# Reading the interface of a minibinder for a DUF317 protein

The starting design is a helical minibinder of 90 residues, modelled with its first and third helices against a DUF317 domain-containing protein from Actinomycetes.

Target sequence, possibly one domain of the protein: MDRRELFTLLRGSGVAESELWIEGVHEPRTSPTEFLFLRKGENGWDTGVAERGVWHVITSSPDEDTACARLLRLAQP

Starting design: HSLEELEKEERERREARAKIDAAINFSQNVLENIERISKKDLRRHKKELYRIIEELKEAREKNPNRAKVFQYLINFVEYVVEAVERRLAQ

Predicted structure:
């Protein structure tokens, strides 16, 4: 699974655009709300949650497929 | 707002952020080291993970304007509990 597939899946499940930040796919500049993010990290990909300008990295993964799976799992109860 | 009130608010924000980061770091360390941790220690860690979940649920109720952040964190810690349970079943 890649980042575009992930974005499509999350949007299809009802996650709002303002609640997502996915590097290279959907990078809103003015999201004042809380959001899930997937971004390039130092040695792979960082997955986490952000609020009010604070980004909390939850996991780092060496490849995109693993990082996408982690973000999808965070979005689901 | 006085300068003293602003400094208090900033300190409280730093402390709240540190608590979230500590919960993430503990849970991530358990997940990353899950195959190397003894089953005895994993049973102890599972109890701590449940305590963290309950604290996050309380924080979610007390902070409705941040509820989604706490929900995402709860989802992560619950995932780590599931991984620990699978390891203990081996």
């Amino acid at each position: 699974m890649d980042r575009r597939e992930l974005f499509t899946l999350l949007r299809g499940s009802g996650v709002a655009e303002s609640e997502l930040w996915i590097e290279g796919v959907h990078e809103p500049r003015t999201s004042p709300t809380e959001f899930l993010f997937l971004r390039k990290g130092e040695n792979g990909w960082d997955t986490g949650v952000a609020e009010r300008g604070v980004w909390h990295v939850i996991t780092s993964s060496p490849d995109e497929d693993t990082a996408c799976a982690r973000l999808l799992r965070l979005a689901q109860p | 707002h006085s300068l003293e009130e602003l400094e208090k608010e900033e300190r409280e924000r730093r402390e709240a952020r540190a608590k979230i980061d500590a919960a993430i770091n503990f849970s991530q360390n358990v997940l990353e080291n899950i195959e190397r941790i003894s089953k005895k220690d994993l049973r102890r860690h599972k109890k701590e993970l449940y305590r963290i979940i309950e604290e996050l649920k309380e924080a979610r109720e007390k902070n409705p304007n941040r509820a989604k952040v706490f929900q995402y964190l709860i989802n992560f810690v619950e995932y780590v509990v599931e991984a620990v349970e699978r390891r203990l079943a081996q």

Helix 3 supplies most of the interface. Its Val69, Tyr72, Leu73 and Phe76 cover a largely nonpolar surface that includes target Leu36, Val49, Ile58 and Leu74. Salt bridges flank this patch, joining binder Lys68 to target Glu19 and binder Glu82 to target Arg73. Helix 1 lies along target Val54, His56 and Ile58, while binder Arg66, in a loop, pairs with target Glu51.

All structures and effects on binding described here are computed rather than measured, and they may be mistaken. Each variant is compared with the current lead, initially the starting design.

## 1. Asn75Asp

What happens when Asn75, in binder helix 3, becomes aspartate?

Result: Asn75Asp is predicted to be strongly deleterious. Asn75 rests against target Leu74 and hydrogen-bonds to the backbone of target Leu74 and Gln76, whereas the variant cannot be placed reliably on the target. Trading an amide donor for a negative charge may be more than this starting interface tolerates. The edit is dropped.

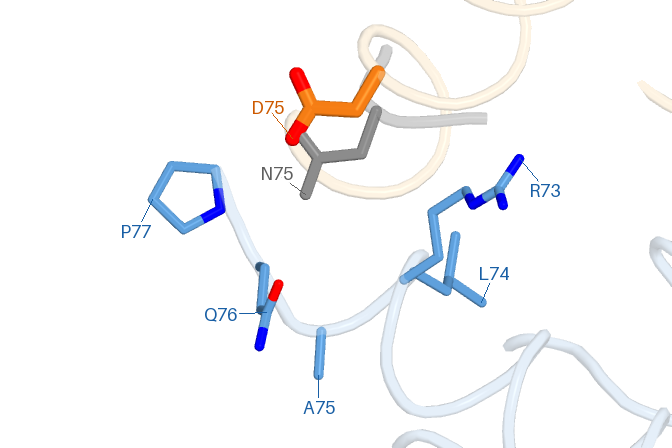
Asn75Asp near target Leu74, Gln76 and Pro77, with the old side chain in gray, the new one in orange and target residues in blue. Each close-up shows one of several predicted models, with close polar atoms joined by dashes; the description keeps to bonds found in a majority of the models.

## 2. Tyr72Trp

How does a larger aromatic ring fare at position 72 of helix 3?

Result: Tyr72Trp is predicted to be beneficial. Tyrosine contacts target Leu36 and Val49; tryptophan keeps these partners and also reaches target Glu19, Glu34 and Phe35. Its broader ring probably covers this surface more completely. This variant becomes the current lead.

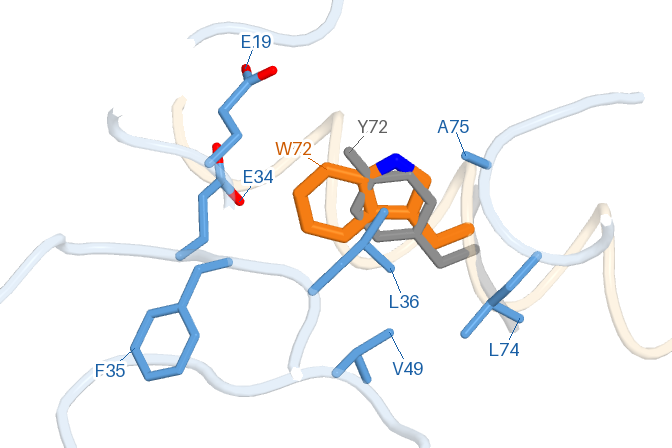
Tyr72Trp among target Glu19, Glu34, Phe35, Leu36 and Val49.

## 3. Asn75Thr

What does threonine do in place of binder Asn75?

Result: The prediction for Asn75Thr is neutral. In the current lead, Asn75 hydrogen-bonds to the backbone of target Leu74 and touches target Gln76. Threonine simply leans on Leu74, which suggests that the hydrogen bond is dispensable in this design. Asn75 stays.

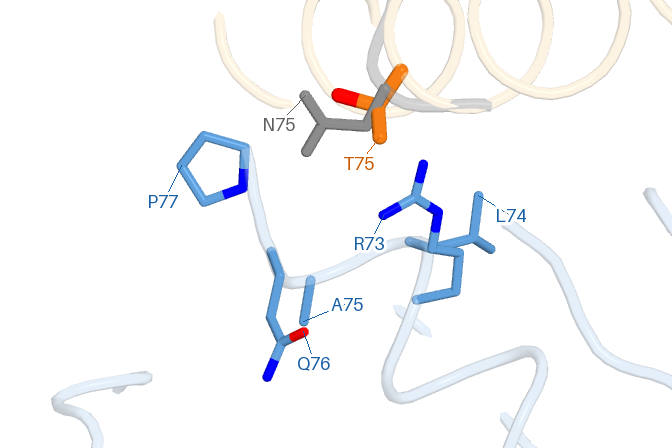
Asn75Thr beside target Leu74, Ala75 and Gln76.

## 4. Trp72Lys

What follows if binder Trp72 becomes a flexible, positively charged lysine?

Result: Trp72Lys is predicted to be strongly deleterious. The ring spans the target surface around Phe35, Leu36 and Val49, and with lysine no dependable binding arrangement emerges. A slender, charged chain is probably a poor cover for these nonpolar residues. Trp72 is retained.

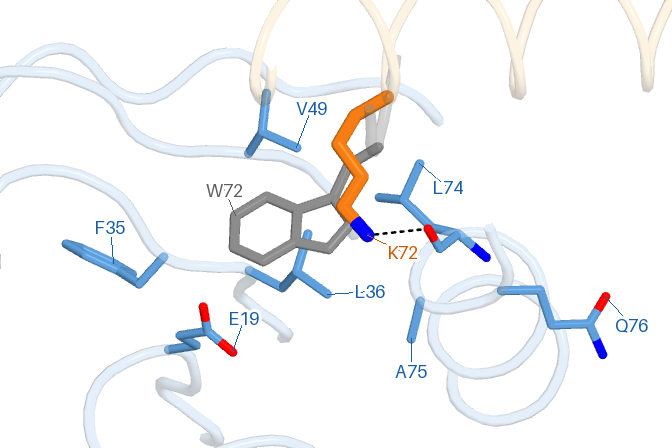
Trp72Lys with target Glu19, Phe35, Leu36 and Val49.

## 5. Leu31Lys

How does helix 1 respond to lysine in place of Leu31?

Result: A neutral effect is predicted for Leu31Lys. Leucine only grazes target Arg70, and lysine finds no lasting partner, so the position appears peripheral. Elsewhere, binder Tyr79 loses its hydrogen bond to Arg70, while binder Asn75 gains one to the backbone of target Gln76. The current lead is unchanged.

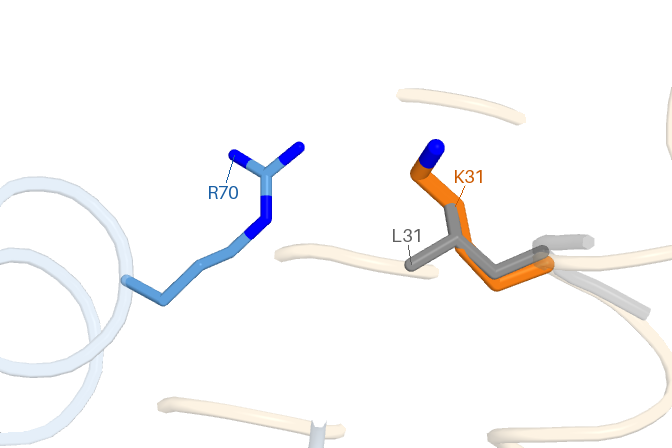
Leu31Lys near target Arg70.

## 6. Lys68Asp

What is the effect of reversing the charge at Lys68, early in helix 3?

Result: Lys68Asp is predicted to be strongly deleterious. Lysine lies against target Glu19 and forms a salt bridge with it; the variant yields no trustworthy complex. Aspartate cannot make that bridge and would likely be repelled by target Glu19 and nearby Glu34. Lys68 stays.

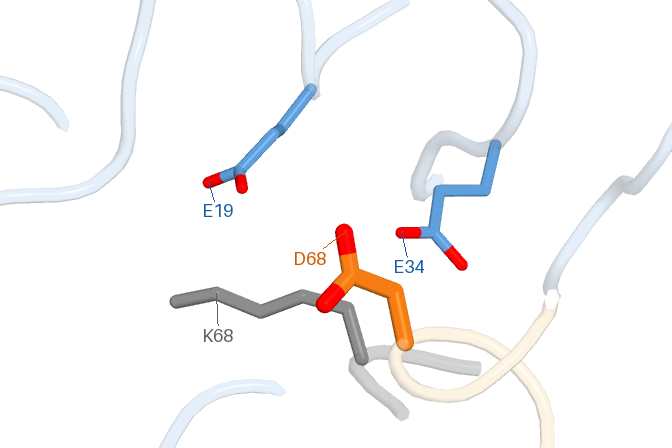
Lys68Asp, with the variant laid onto the earlier design's pose, beside target Glu19 and Glu34.

## 7. Val69His

How does histidine compare with valine at position 69 of helix 3?

Result: The predicted effect of Val69His is strongly deleterious. Valine nestles against target Glu34 and Glu51, with a backbone hydrogen bond to Glu34. Histidine still touches and hydrogen-bonds to Glu34, but both it and binder Arg66 lose their close packing with Glu51. The larger polar ring may fit badly here, even though Arg66 gains a salt bridge to Glu34. Val69 is kept.

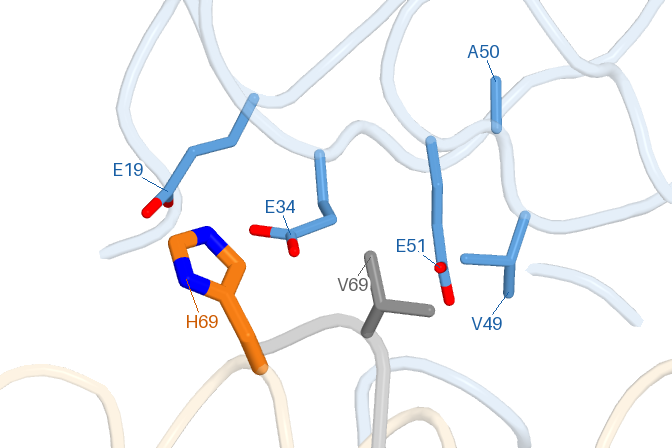
Val69His among target Glu34, Val49 and Glu51.

## 8. Asn75Asp

What does aspartate at binder position 75 do now that Trp72 is present?

Result: This time Asn75Asp is predicted to be neutral. Aspartate touches target Pro77, giving up asparagine's contact with Gln76 and its hydrogen bond to the Leu74 backbone. Polar links to target Arg70 and Arg73 also disappear. Since only Trp72 separates this variant from variant 1, the larger ring plausibly anchors the binder well enough to absorb the change. The edit is not carried forward.

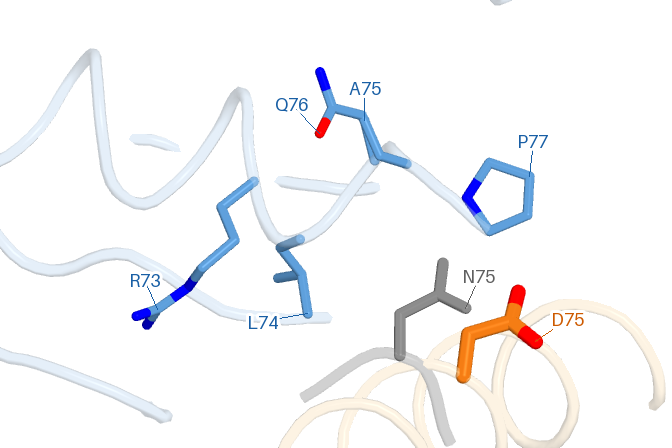
Asn75Asp alongside target Leu74, Gln76 and Pro77.

## 9. Trp72Arg

How does arginine, with its flat charged tip, behave at binder position 72?

Result: Trp72Arg is predicted to be strongly deleterious. As with lysine, removing the ring that covers target Phe35, Leu36 and Val49 leaves the binder's placement uncertain. Together these variants suggest that aromatic bulk matters more here than a positive charge near target Glu19 and Glu34. Trp72 remains.

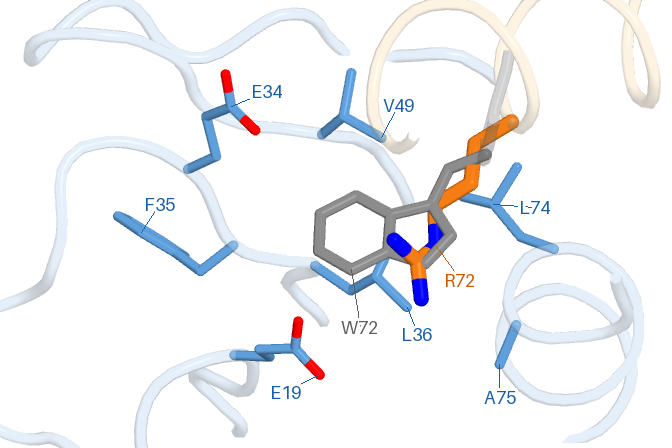
Trp72Arg with target Glu19, Glu34, Phe35, Leu36 and Val49.

## 10. Glu82Tyr

What happens when Glu82, late in helix 3, becomes tyrosine?

Result: Glu82Tyr comes out neutral in the prediction. The salt bridge to target Arg73 is lost, and tyrosine makes no persistent contact in return. That bridge probably contributes little, as is common for charge pairs at the watery rim of an interface. The current lead keeps Glu82.

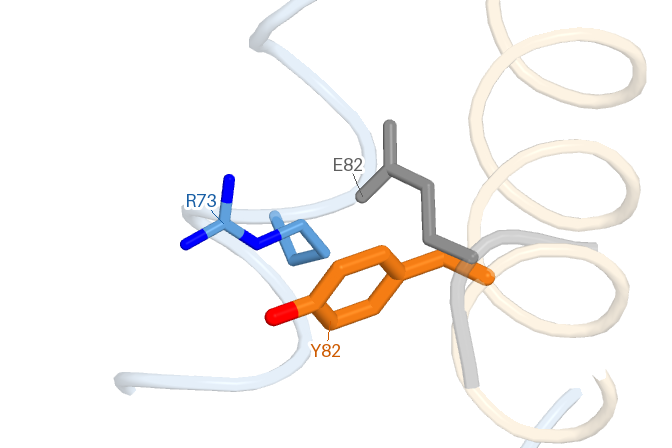
Glu82Tyr near target Arg73.

## 11. Glu78Lys

What does a charge reversal do at position 78 of helix 3?

Result: Glu78Lys is predicted to be strongly beneficial. Both side chains merely brush target Arg73, so direct contacts do not explain the gain. One possibility is that a more positive binder better complements target Glu19, Glu34 and Glu51. Among other shifts, binder Ile20 now reaches Glu51, and binder Gln28 leaves target Ile58. The current lead becomes Tyr72Trp/Glu78Lys.

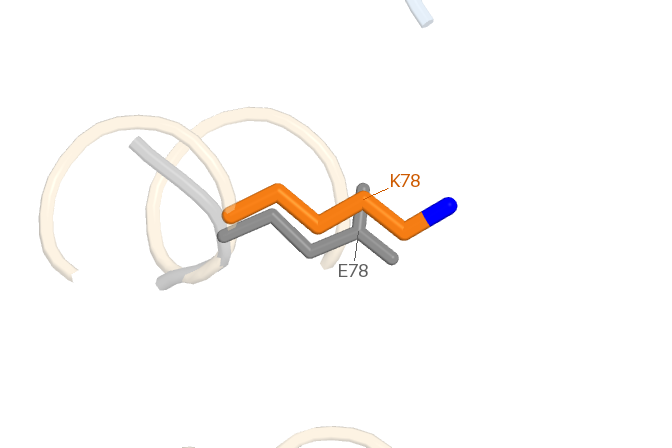
Glu78Lys, with no target residue close enough to be drawn.

## 12. Ile20Asn

How does polar asparagine fare in place of Ile20 in helix 1?

Result: Ile20Asn is predicted to be neutral. Isoleucine contacts target Glu51 and His56, while asparagine has no stable partner, and binder Asp21 and Ile24 lose contacts too. New hydrogen bonds from binder Gln28 to the backbone of target Val57 and Ile58 may partly compensate. Ile20 stays.

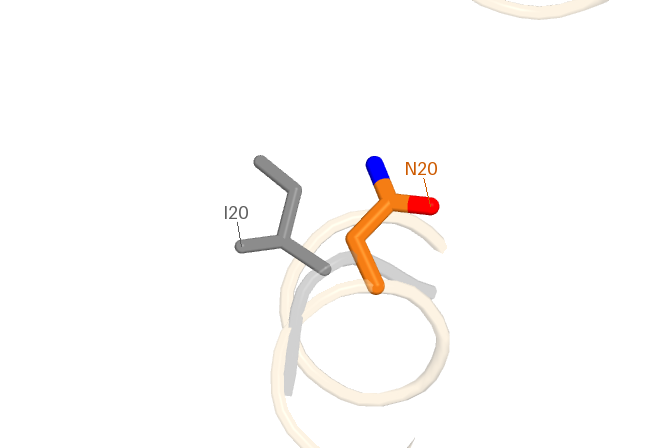
Ile20Asn, with the old binder laid onto the new pose and no target residue near enough to be drawn.

## 13. Tyr79Glu

What comes of exchanging Tyr79 in helix 3 for glutamate?

Result: A deleterious effect is predicted for Tyr79Glu. Tyrosine lies against target Arg73, and glutamate keeps that contact while adding a salt bridge. However, binder Lys68 and Val69 lose their backbone hydrogen bonds to target Glu34, and binder Ile24 leaves target Ile58. The new charge pair apparently cannot offset these losses and the missing ring. Tyr79 is retained.

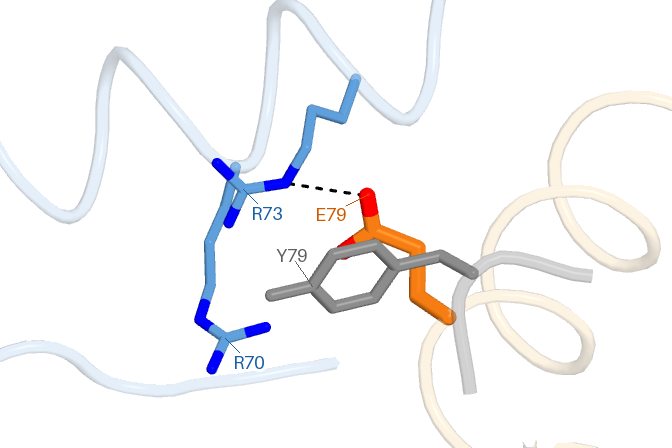
Tyr79Glu beside target Arg70 and Arg73.

## 14. Asp21His

What is the effect of histidine in place of Asp21 in helix 1?

Result: Asp21His is predicted to be beneficial. Aspartate hydrogen-bonds to target His56, which the new histidine only skims, so the local contacts offer no clear explanation. Binder Arg17 gains packing against target Glu51, and removing a negative charge may also help. The edit joins the current lead.

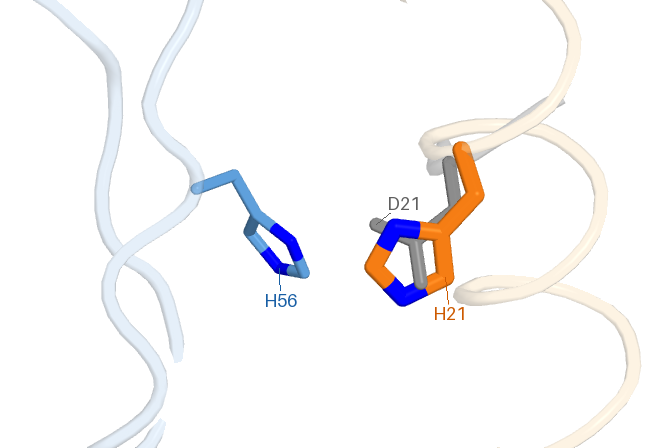
Asp21His next to target His56.

## 15. Arg66Tyr

How does tyrosine compare with Arg66 in the loop before helix 3?

Result: For Arg66Tyr, the prediction is neutral. Arginine both touches target Glu51 and forms a salt bridge with it; tyrosine instead rests against target Glu51 and Arg52. This packing, along with renewed contact between binder Tyr79 and target Arg70, may balance the lost bridge. Arg66 stays.

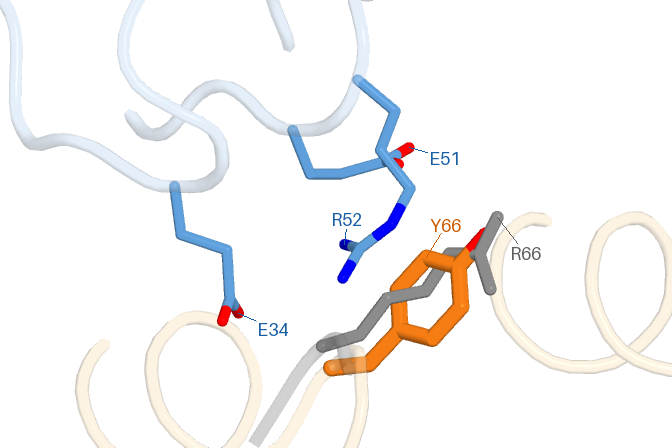
Arg66Tyr with target Glu34, Glu51 and Arg52.

## 16. Ile20His

What does histidine do at position 20 of helix 1?

Result: Ile20His is predicted to be deleterious. Isoleucine sits against target His56, whereas histidine holds no consistent contact, and binder Arg17 loses its hold on target Glu51 and Val54. Binder Gln28 gains the same hydrogen bonds as in the neutral Ile20Asn variant. The difference may therefore lie in disturbing Arg17, although the two edits are made on different leads. Ile20 is kept.

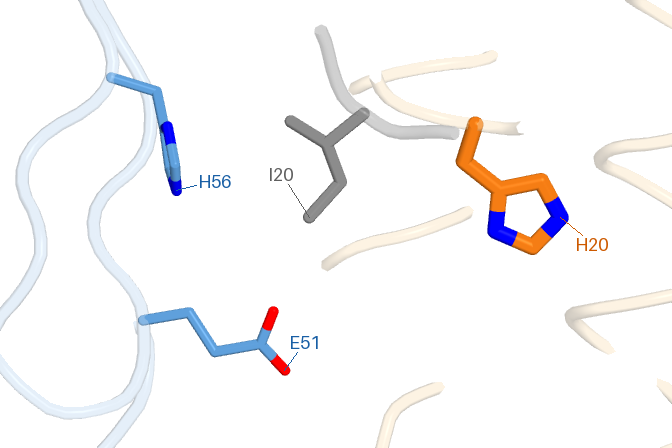
Ile20His near target Glu51 and His56.

## The final design and what the target favors

The best design overall is Asp21His/Tyr72Trp/Glu78Lys, predicted to be a large improvement on the start, with a confidently modelled interface.

Final sequence: HSLEELEKEERERREARAKIHAAINFSQNVLENIERISKKDLRRHKKELYRIIEELKEAREKNPNRAKVFQWLINFVKYVVEAVERRLAQ

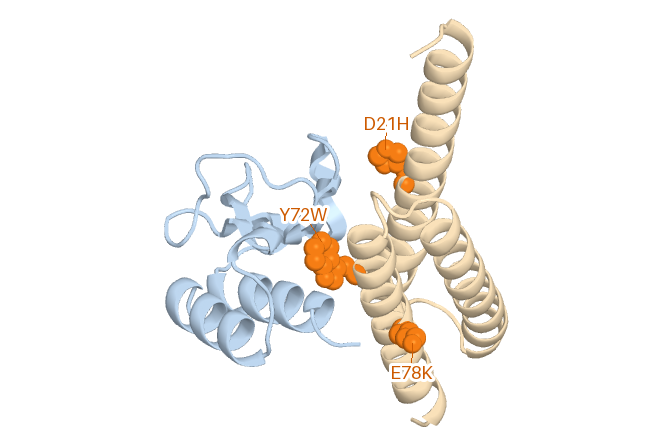
The whole final complex, with the target in pale blue, the binder in pale orange and the side chains changed by Asp21His/Tyr72Trp/Glu78Lys as orange spheres.

The predictions favor an interface carried by binder helix 3. Position 72 calls for a broad aromatic side chain, with tryptophan the best of those tried over target Phe35, Leu36 and Val49. Position 68 suits a positive lysine facing target Glu19, and position 69 a compact valine against target Glu34 and Glu51. Binder Leu73 and Phe76 cover target Ile58, though no variant tests them.

Around this core, the predictions favor binder Tyr79 over glutamate beside target Arg73, and a helix 1 that keeps Arg17 against the target. They also prefer lysine at binder position 78 and histidine at 21 to the original acids, despite little direct contact. Binder positions 31, 66 and 82 tolerate the replacements tried, as does 75 once Trp72 is present.

The binder changes to avoid, according to the predictions, are lysine or arginine at 72, histidine at 69 or 20, an acid at 68 or 79, and aspartate at 75 while position 72 is still tyrosine.